The target is the LtfC/p132/Gp6 beta-sandwich domain-containing protein from Rhodococcus.

Target sequence: MSTNQIGLTPTECKLVLATGGDFQWTFRYDGGNYPAGSSLYFIVGEDQWDFTISGDTATIKIESAVADLVPTQTRFRLIFKETTTPTTETVIAYGTVTRVGR

Starting nanobody, numbered sequentially along its chain: QVKLQESGGGLVQPGGSLRLSCASSVPSSSIVRWGWYRQAPGKQRELVAGITRSGSTNYADSVKGRFTISRDDAKNTVFLQMNSLTTEDTAVYYCNALVLRNPRLRDYWGQGTQVTVSS

Co-folded model of the target and the binder:
């Protein structure tokens, strides 16, 4: 069983990756659509994993062939970027990868 | 409901200073970043300053070195210290908070406070 635990506040947490499984997660923008031009993405180690934004919903799917390559304890950040001037980038979660399962 | 209440606006002479405050009904632990925006007559709303939960700040070029954003987490309040004001700083200033309620994000806005810089 895979769980993706991101807390209620922007605190250190775990990004749970289940060996052999795809990583999937959804973030909603409450009260309306995501701002035009905004983006949401993970930085996992040195790699960037982008969400696809449609309306009020941001979704991500990272196939197991890619996700399985990430070692446990790899650092990550989850970043929300807005197209203000200057651009606003907010770290909304951070921590390390925890690998579960076989 | 999240409510944001600005205070501290008013009339000030060029070269003067003001300090804006914005209090939130939501604990600061839920706010991933605060923002101050402003809108002058005939112009679009623009970002003035932002501060993230980790303490990272960003500023519009027009206010760098003159304005300082800060926060007091115990009071659920963000501040904007505005020094060396000019008439170009005249605007309605809005407090903004990006709130995370996993797995949801939402912007909240205050009603605005008028800042007028005039001799």
């Amino acid at each position: 069983m895979s769980t993706n635990q991101i807390g209620l506040t922007p605190t250190e947490c775990k990004l749970v990756l289940a060996t052999g499984g795809d990583f999937q997660w959804t973030f909603r923008y409450d009260g309306g659509n995501y701002p035009a031009g905004s983006s949401l993405y993970f930085i996992v180690g040195e790699d960037q994993w982008d969400f696809t934004i449609s309306g009020d919903t941001a979704t991500i799917k990272i196939e197991s062939a890619v996700a399985d390559l990430v070692p446990t304890q790899t650092r990550f950040r989850l970043i929300f970027k807005e197209t203000t001037t200057p651009t606003t980038e907010t770290v909304i979660a951070y921590g390390t990868v925890t690998r579960v399962g076989r | 409901q999240v409510k944001l209440q600005e205070s501290g606006g008013g009339l000030v002479q060029p070269g003067g200073s003001l300090r804006l405050s914005c209090a939130s009904s939501v604990p600061s632990s839920s706010i991933v970043r605060w923002g101050w925006y402003r809108q002058a007559p005939g112009k679009q709303r623009e970002l003035v300053a932002g501060i993230t939960r980790s303490g990272s700040t960003n500023y519009a070029d027009s206010v760098k070195g003159r304005f300082t954003i800060s926060r007091d987490d115990a009071k659920n309040t963000v501040f904007l210290q505005m020094n060396s004001l000019t008439t170009e700083d005249t605007a309605v200033y809005y407090c903004n908070a990006l709130v995370l309620r996993n797995p949801r994000l939402r912007d909240y806005w205050g009603q605005g406070t008028q800042v007028t810089v005039s001799s």

All structures and binding effects described here are predicted by computation, not measured in experiments.

## Design 1: S30N, R33I, N102D

The starting nanobody is the first template, the best design so far. In its CDR1, S30 has no steady contact, while R33 forms a salt bridge with target E82 and packs against target T90. N102 in CDR3 grazes target W25 and F27.

The design ranks far worse, with no reliable binding pose. Losing the salt bridge is a plausible cause, though any of the substitutions could contribute.

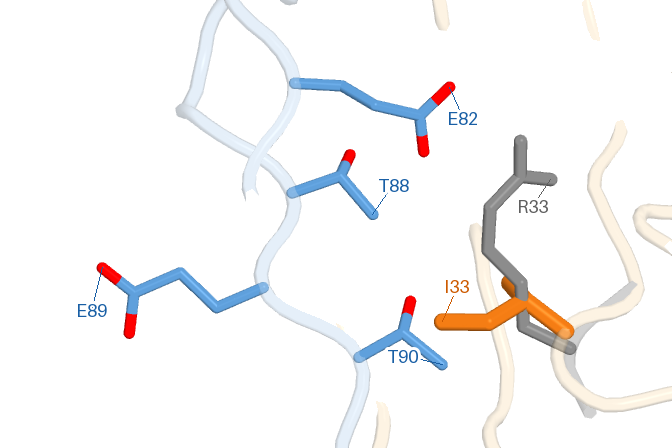
R33I, laid onto the template's pose, near target E82, T88 and T90, with the old side chain gray, the new one orange and target residues blue. Here and below, any dashes link polar atoms that lie close in one sampled model; the text follows the consensus of the predictions, so the two can differ.

## Design 2: S54L, R101I, L105F

Neither S54 in CDR2 nor R101 in CDR3 touches the target steadily. L105 in CDR3 packs against target Y29, F80 and I92, and its backbone hydrogen-bonds to that of target R28 and D30.

This combination ranks far better and becomes the template. F105 keeps the backbone bonds and trades target F80 for F27, Y34 and L40. L54 reaches target V91 and Y94, while I101 makes no steady contact. Added hydrophobic packing probably explains the gain, but this design cannot apportion the credit.

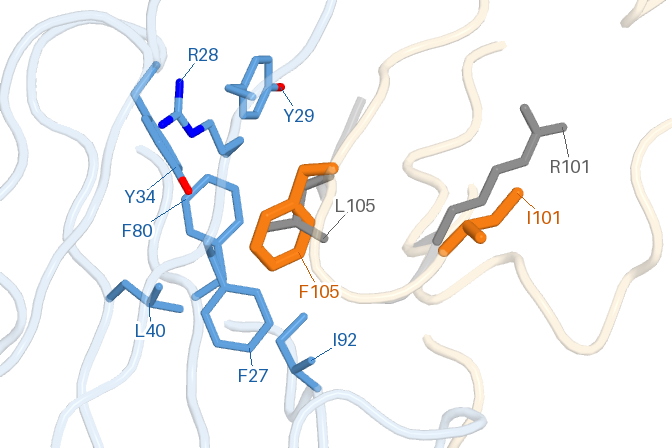
L105F and R101I, shown with target F27, Y29, Y34, L40 and I92.

## Design 3: F105W

The template's F105 sits in a pocket lined by target F27, Y29, Y34, L40 and I92.

Tryptophan is computed to be highly unfavorable, and no dependable pose emerges. Its double ring is probably too large for the space.

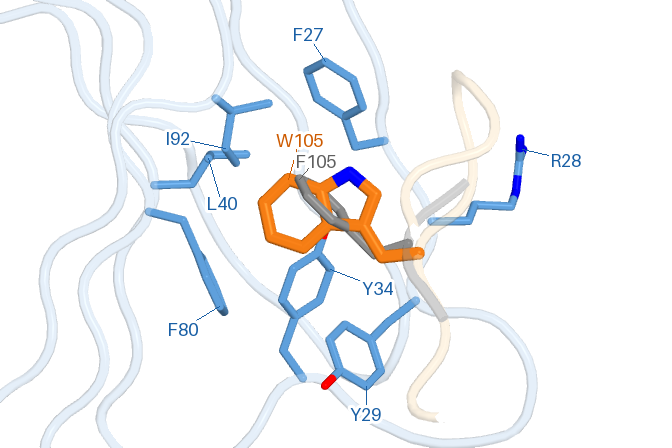
F105W among target F27, Y29, Y34, L40 and I92.

## Design 4: L100V, R104E

In CDR3, L100 rests on target F27. R104 forms a salt bridge with target D30 but also lies near the positive target R28.

The pair ranks far lower, without a credible pose. Glutamate may repel target D30, or the shorter valine may fall short of target F27.

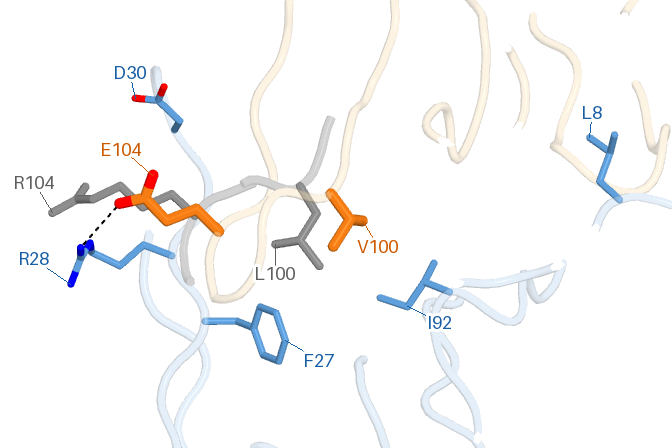
R104E and L100V near target F27, R28 and D30.

## Design 5: N102L, F105D

In the template, N102 hydrogen-bonds to the backbone of target I6, and F105 fills the pocket.

These substitutions are predicted to be very harmful, leaving the pose uncertain. Burying aspartate among hydrophobic side chains is the likelier problem, although the hydrogen bond from N102 is also removed.

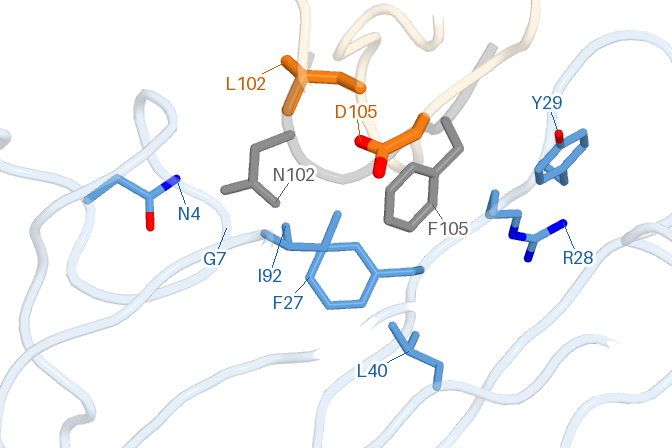
N102L and F105D, laid onto the template's pose, with target N4, G7, F27, Y29 and I92.

## Design 6: R33N

Only R33 changes, the residue that pairs with target E82 and lies against target T90.

The design ranks far worse and has no reliable pose. Asparagine is short and neutral, which suggests that this position needs arginine's reach, its charge or both.

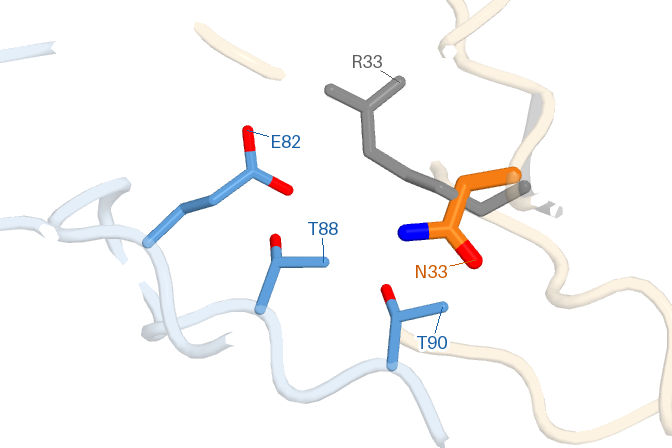
R33N, laid onto the template's pose, beside target E82, T88 and T90.

## Design 7: R33Q, R106D

R33 again starts out paired with target E82, while R106 in CDR3 packs against target D30.

Together these are computed to be strongly unfavorable, with no settled pose. Glutamine is longer than asparagine but still cannot form a salt bridge. D106 may also be repelled by target D30.

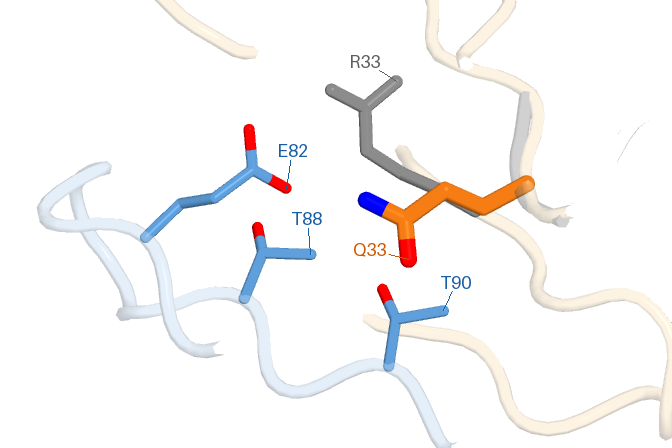
R33Q, laid onto the template's pose, near target E82, T88 and T90.

## Design 8: N58H, N102F, F105L

N58 in CDR2 hydrogen-bonds to target T88, N102 bonds to the backbone of target I6, and F105 occupies the pocket.

The result ranks lower. H58 only brushes target T88, and F102 packs against target W25 and F27. L105 keeps its backbone bonds and touches target F80 but misses Y34 and L40, while binder L98 loses target Y29. The new aromatic contacts apparently do not offset these losses.

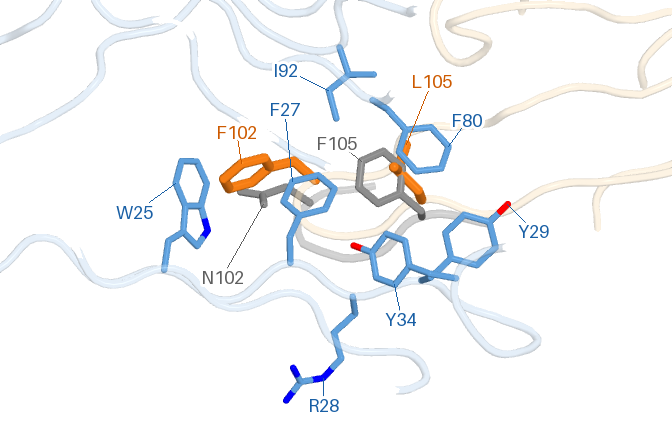
F105L and N102F with target W25, F27, Y29, Y34 and F80.

## Design 9: P103N

P103 in CDR3 lies against target F27 and makes a backbone hydrogen bond with target R28.

Asparagine is predicted to be helpful and joins the template. N103 keeps both interactions and adds packing against target W25. Removing proline's rigid ring may also let the loop settle more easily along the target strand.

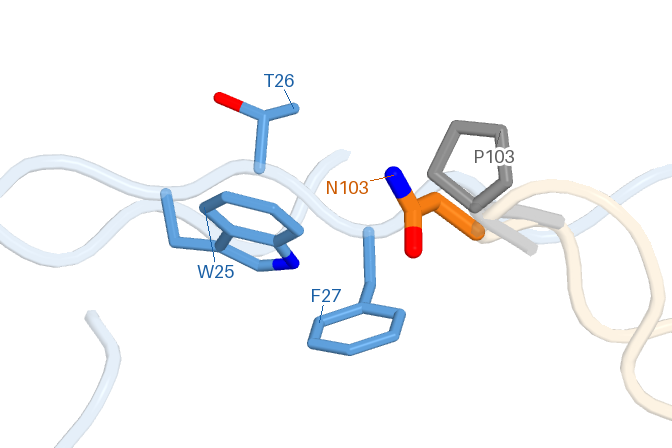
P103N beside target W25, T26 and F27.

## Design 10: R104N

R104 packs against target R28 and D30, sharing the charge of the first and forming a salt bridge with the second.

The substitution is predicted to be harmless but no improvement, so the template keeps R104. N104 makes only a glancing contact with target R28. Perhaps the lost attraction and the relieved repulsion cancel out.

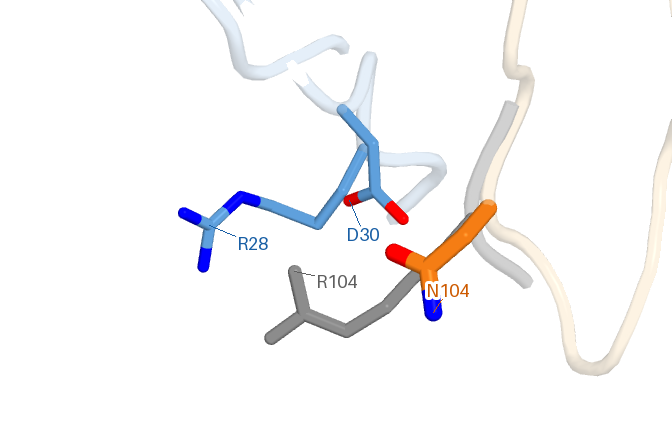
R104N near target R28 and D30.

## Design 11: V32Y, N58L

V32 in CDR1 packs against target T90 and I92. N58 now touches target P86 and hydrogen-bonds to target T88 and the backbone of T87.

This design ranks worse. Y32 keeps target I92 and bonds to the backbone of target T9, and binder L54 gains target T11. However, binder residues 32, 33 and 52 all lose target T90, and L58 touches target P86 and T88 without hydrogen bonds. Tyrosine's bulk may displace its neighbors, and leucine probably suits this polar patch poorly.

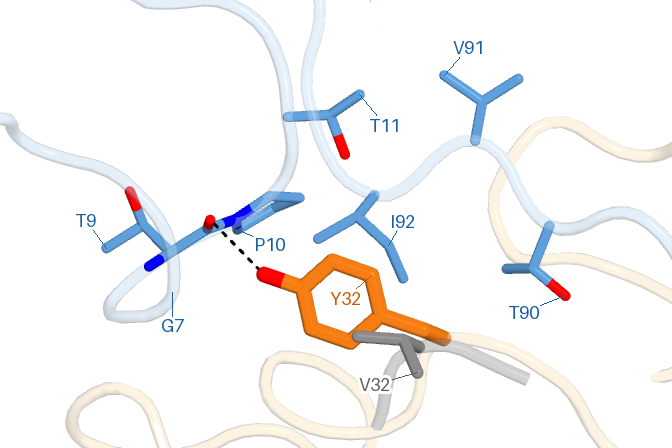
V32Y with target T9, T90 and I92.

## Design 12: V32T, F105Y, R106G

V32 contacts target T90 and I92, F105 sits in the pocket, and R106 lies against target D30.

The trio ranks far lower, and no trustworthy pose is found. Threonine and tyrosine each bring a hydroxyl to a hydrophobic contact, and glycine may loosen CDR3. Their effects cannot be separated here.

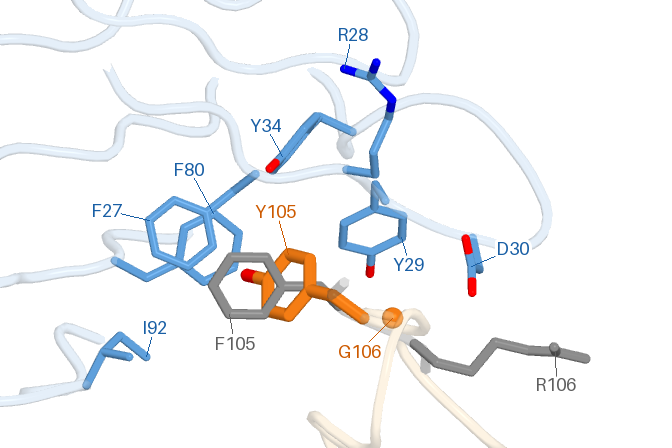
F105Y and R106G, laid onto the template's pose, near target F27, Y29, D30 and Y34.

## Design 13: L54F, D107E

L54 packs against target P10 and V91, and D107 in CDR3 hydrogen-bonds to target Y29.

The pair is computed to be favorable and is carried into the template. F54 spreads across target T9, P10, V91 and Y94, and binder R53 gains a hydrogen bond to the backbone of target I92. E107 loses the bond to target Y29 and sits near the like-charged target E82. The contacts therefore point to F54 as the benefit, though neither substitution is tested alone.

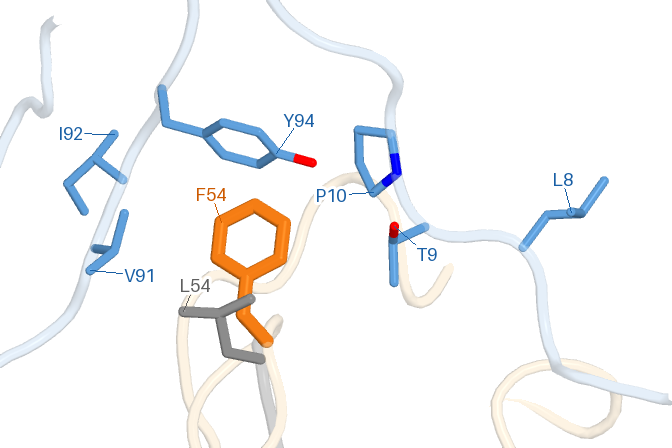
L54F against target T9, P10, V91 and Y94.

## Design 14: F105L

F105, still touching target F27, Y29, Y34, L40 and I92, returns to the starting leucine.

On its own, this substitution ranks far worse. L105 keeps the backbone bonds and touches target F80, but loses F27, Y34 and L40. Nearby, binder L98 loses target Y29 and binder L100 gains target I92. Binder R53 also shifts from target I92 to T9 and P10. Leucine seems to underfill the pocket, which supports a major role for L105F in design 2.

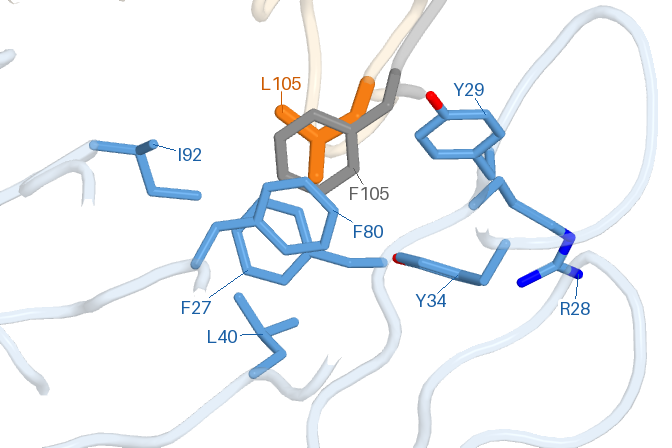
F105L among target F27, Y29, Y34, L40, F80 and I92.

## Design 15: F105D

Aspartate replaces the pocket residue F105, this time with no accompanying substitution.

It is predicted to be severely harmful, and no convincing pose remains. A small charged side chain would likely leave the pocket unfilled while shedding its water for little return.

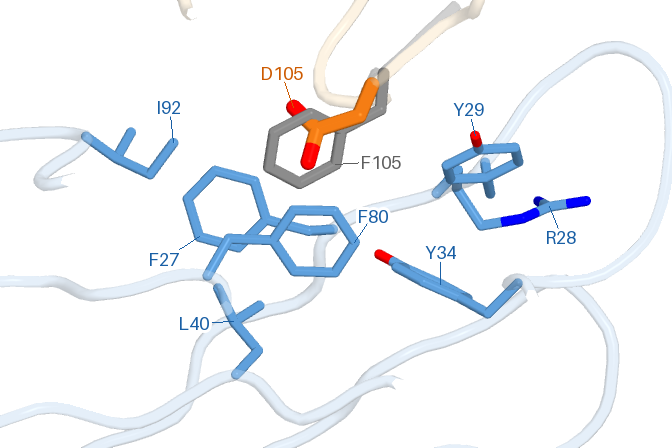
F105D, laid onto the template's pose, with target F27, Y29, Y34, L40 and I92.

## Design 16: R53F, F105Y

R53 in CDR2 hydrogen-bonds to the backbone of target I92, whose side chain F105 touches in the pocket.

The design ranks far lower, with an uncertain pose. The pocket may not accommodate tyrosine's hydroxyl, but replacing R53 could also be responsible.

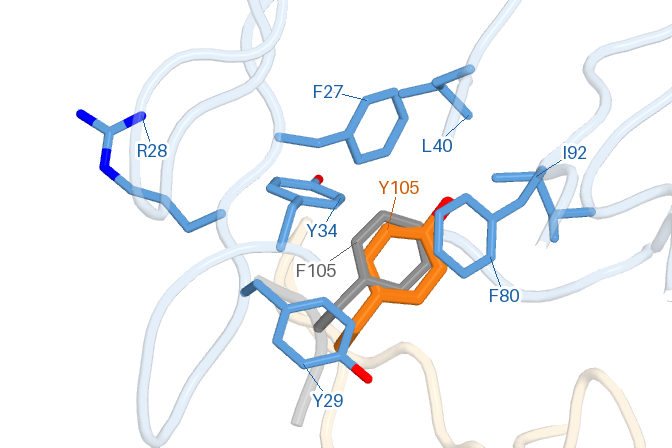
F105Y among target F27, Y29, Y34, L40 and I92.

## Design 17: V32S, R33S, F54W

V32 and R33 both touch target T90, and they also engage target I92 and E82, respectively. F54 covers target T9, P10, V91 and Y94.

These substitutions are computed to be very unfavorable and yield no reliable pose. The serines remove packing and the salt bridge, which could be explanation enough, so tryptophan's own effect is unknown.

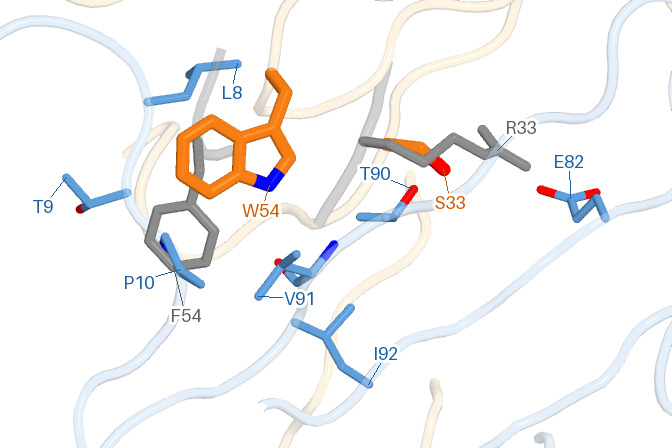
F54W and R33S with target T9, P10, E82, T90 and V91.

## What the target wants

Design 13 is the best overall. It carries S54F, R101I, P103N, L105F and D107E, ranks far better than the starting nanobody, and has a confidently predicted interface.

Final sequence: QVKLQESGGGLVQPGGSLRLSCASSVPSSSIVRWGWYRQAPGKQRELVAGITRFGSTNYADSVKGRFTISRDDAKNTVFLQMNSLTTEDTAVYYCNALVLINNRFREYWGQGTQVTVSS

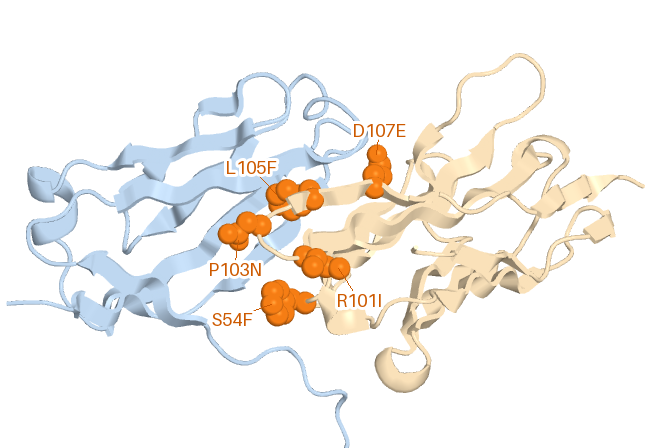
The final complex, with the target pale blue, the binder pale orange and side chains that differ from the start as orange spheres.

The predictions favor a CDR3 whose backbone pairs with target R28 and D30 while phenylalanine at binder position 105 fills the pocket of target F27, Y29, Y34, L40 and I92. Leucine appears too small there, tryptophan too large and aspartate too polar. Tyrosine also fares badly, though only tested alongside other substitutions.

They also favor arginine at binder position 33, facing target E82, since every design replacing it ranks far worse. Asparagine is preferred to proline at 103, beside target W25 and F27, while 104 accepts arginine or asparagine.

Evidence from combined substitutions is less direct. It favors a hydrophobic residue such as phenylalanine at binder position 54, over target P10, V91 and Y94, a compact nonpolar one at 32, and asparagine at 58 to bond with target T87 and T88. It also cautions against acidic residues at 104 and 106, next to target D30.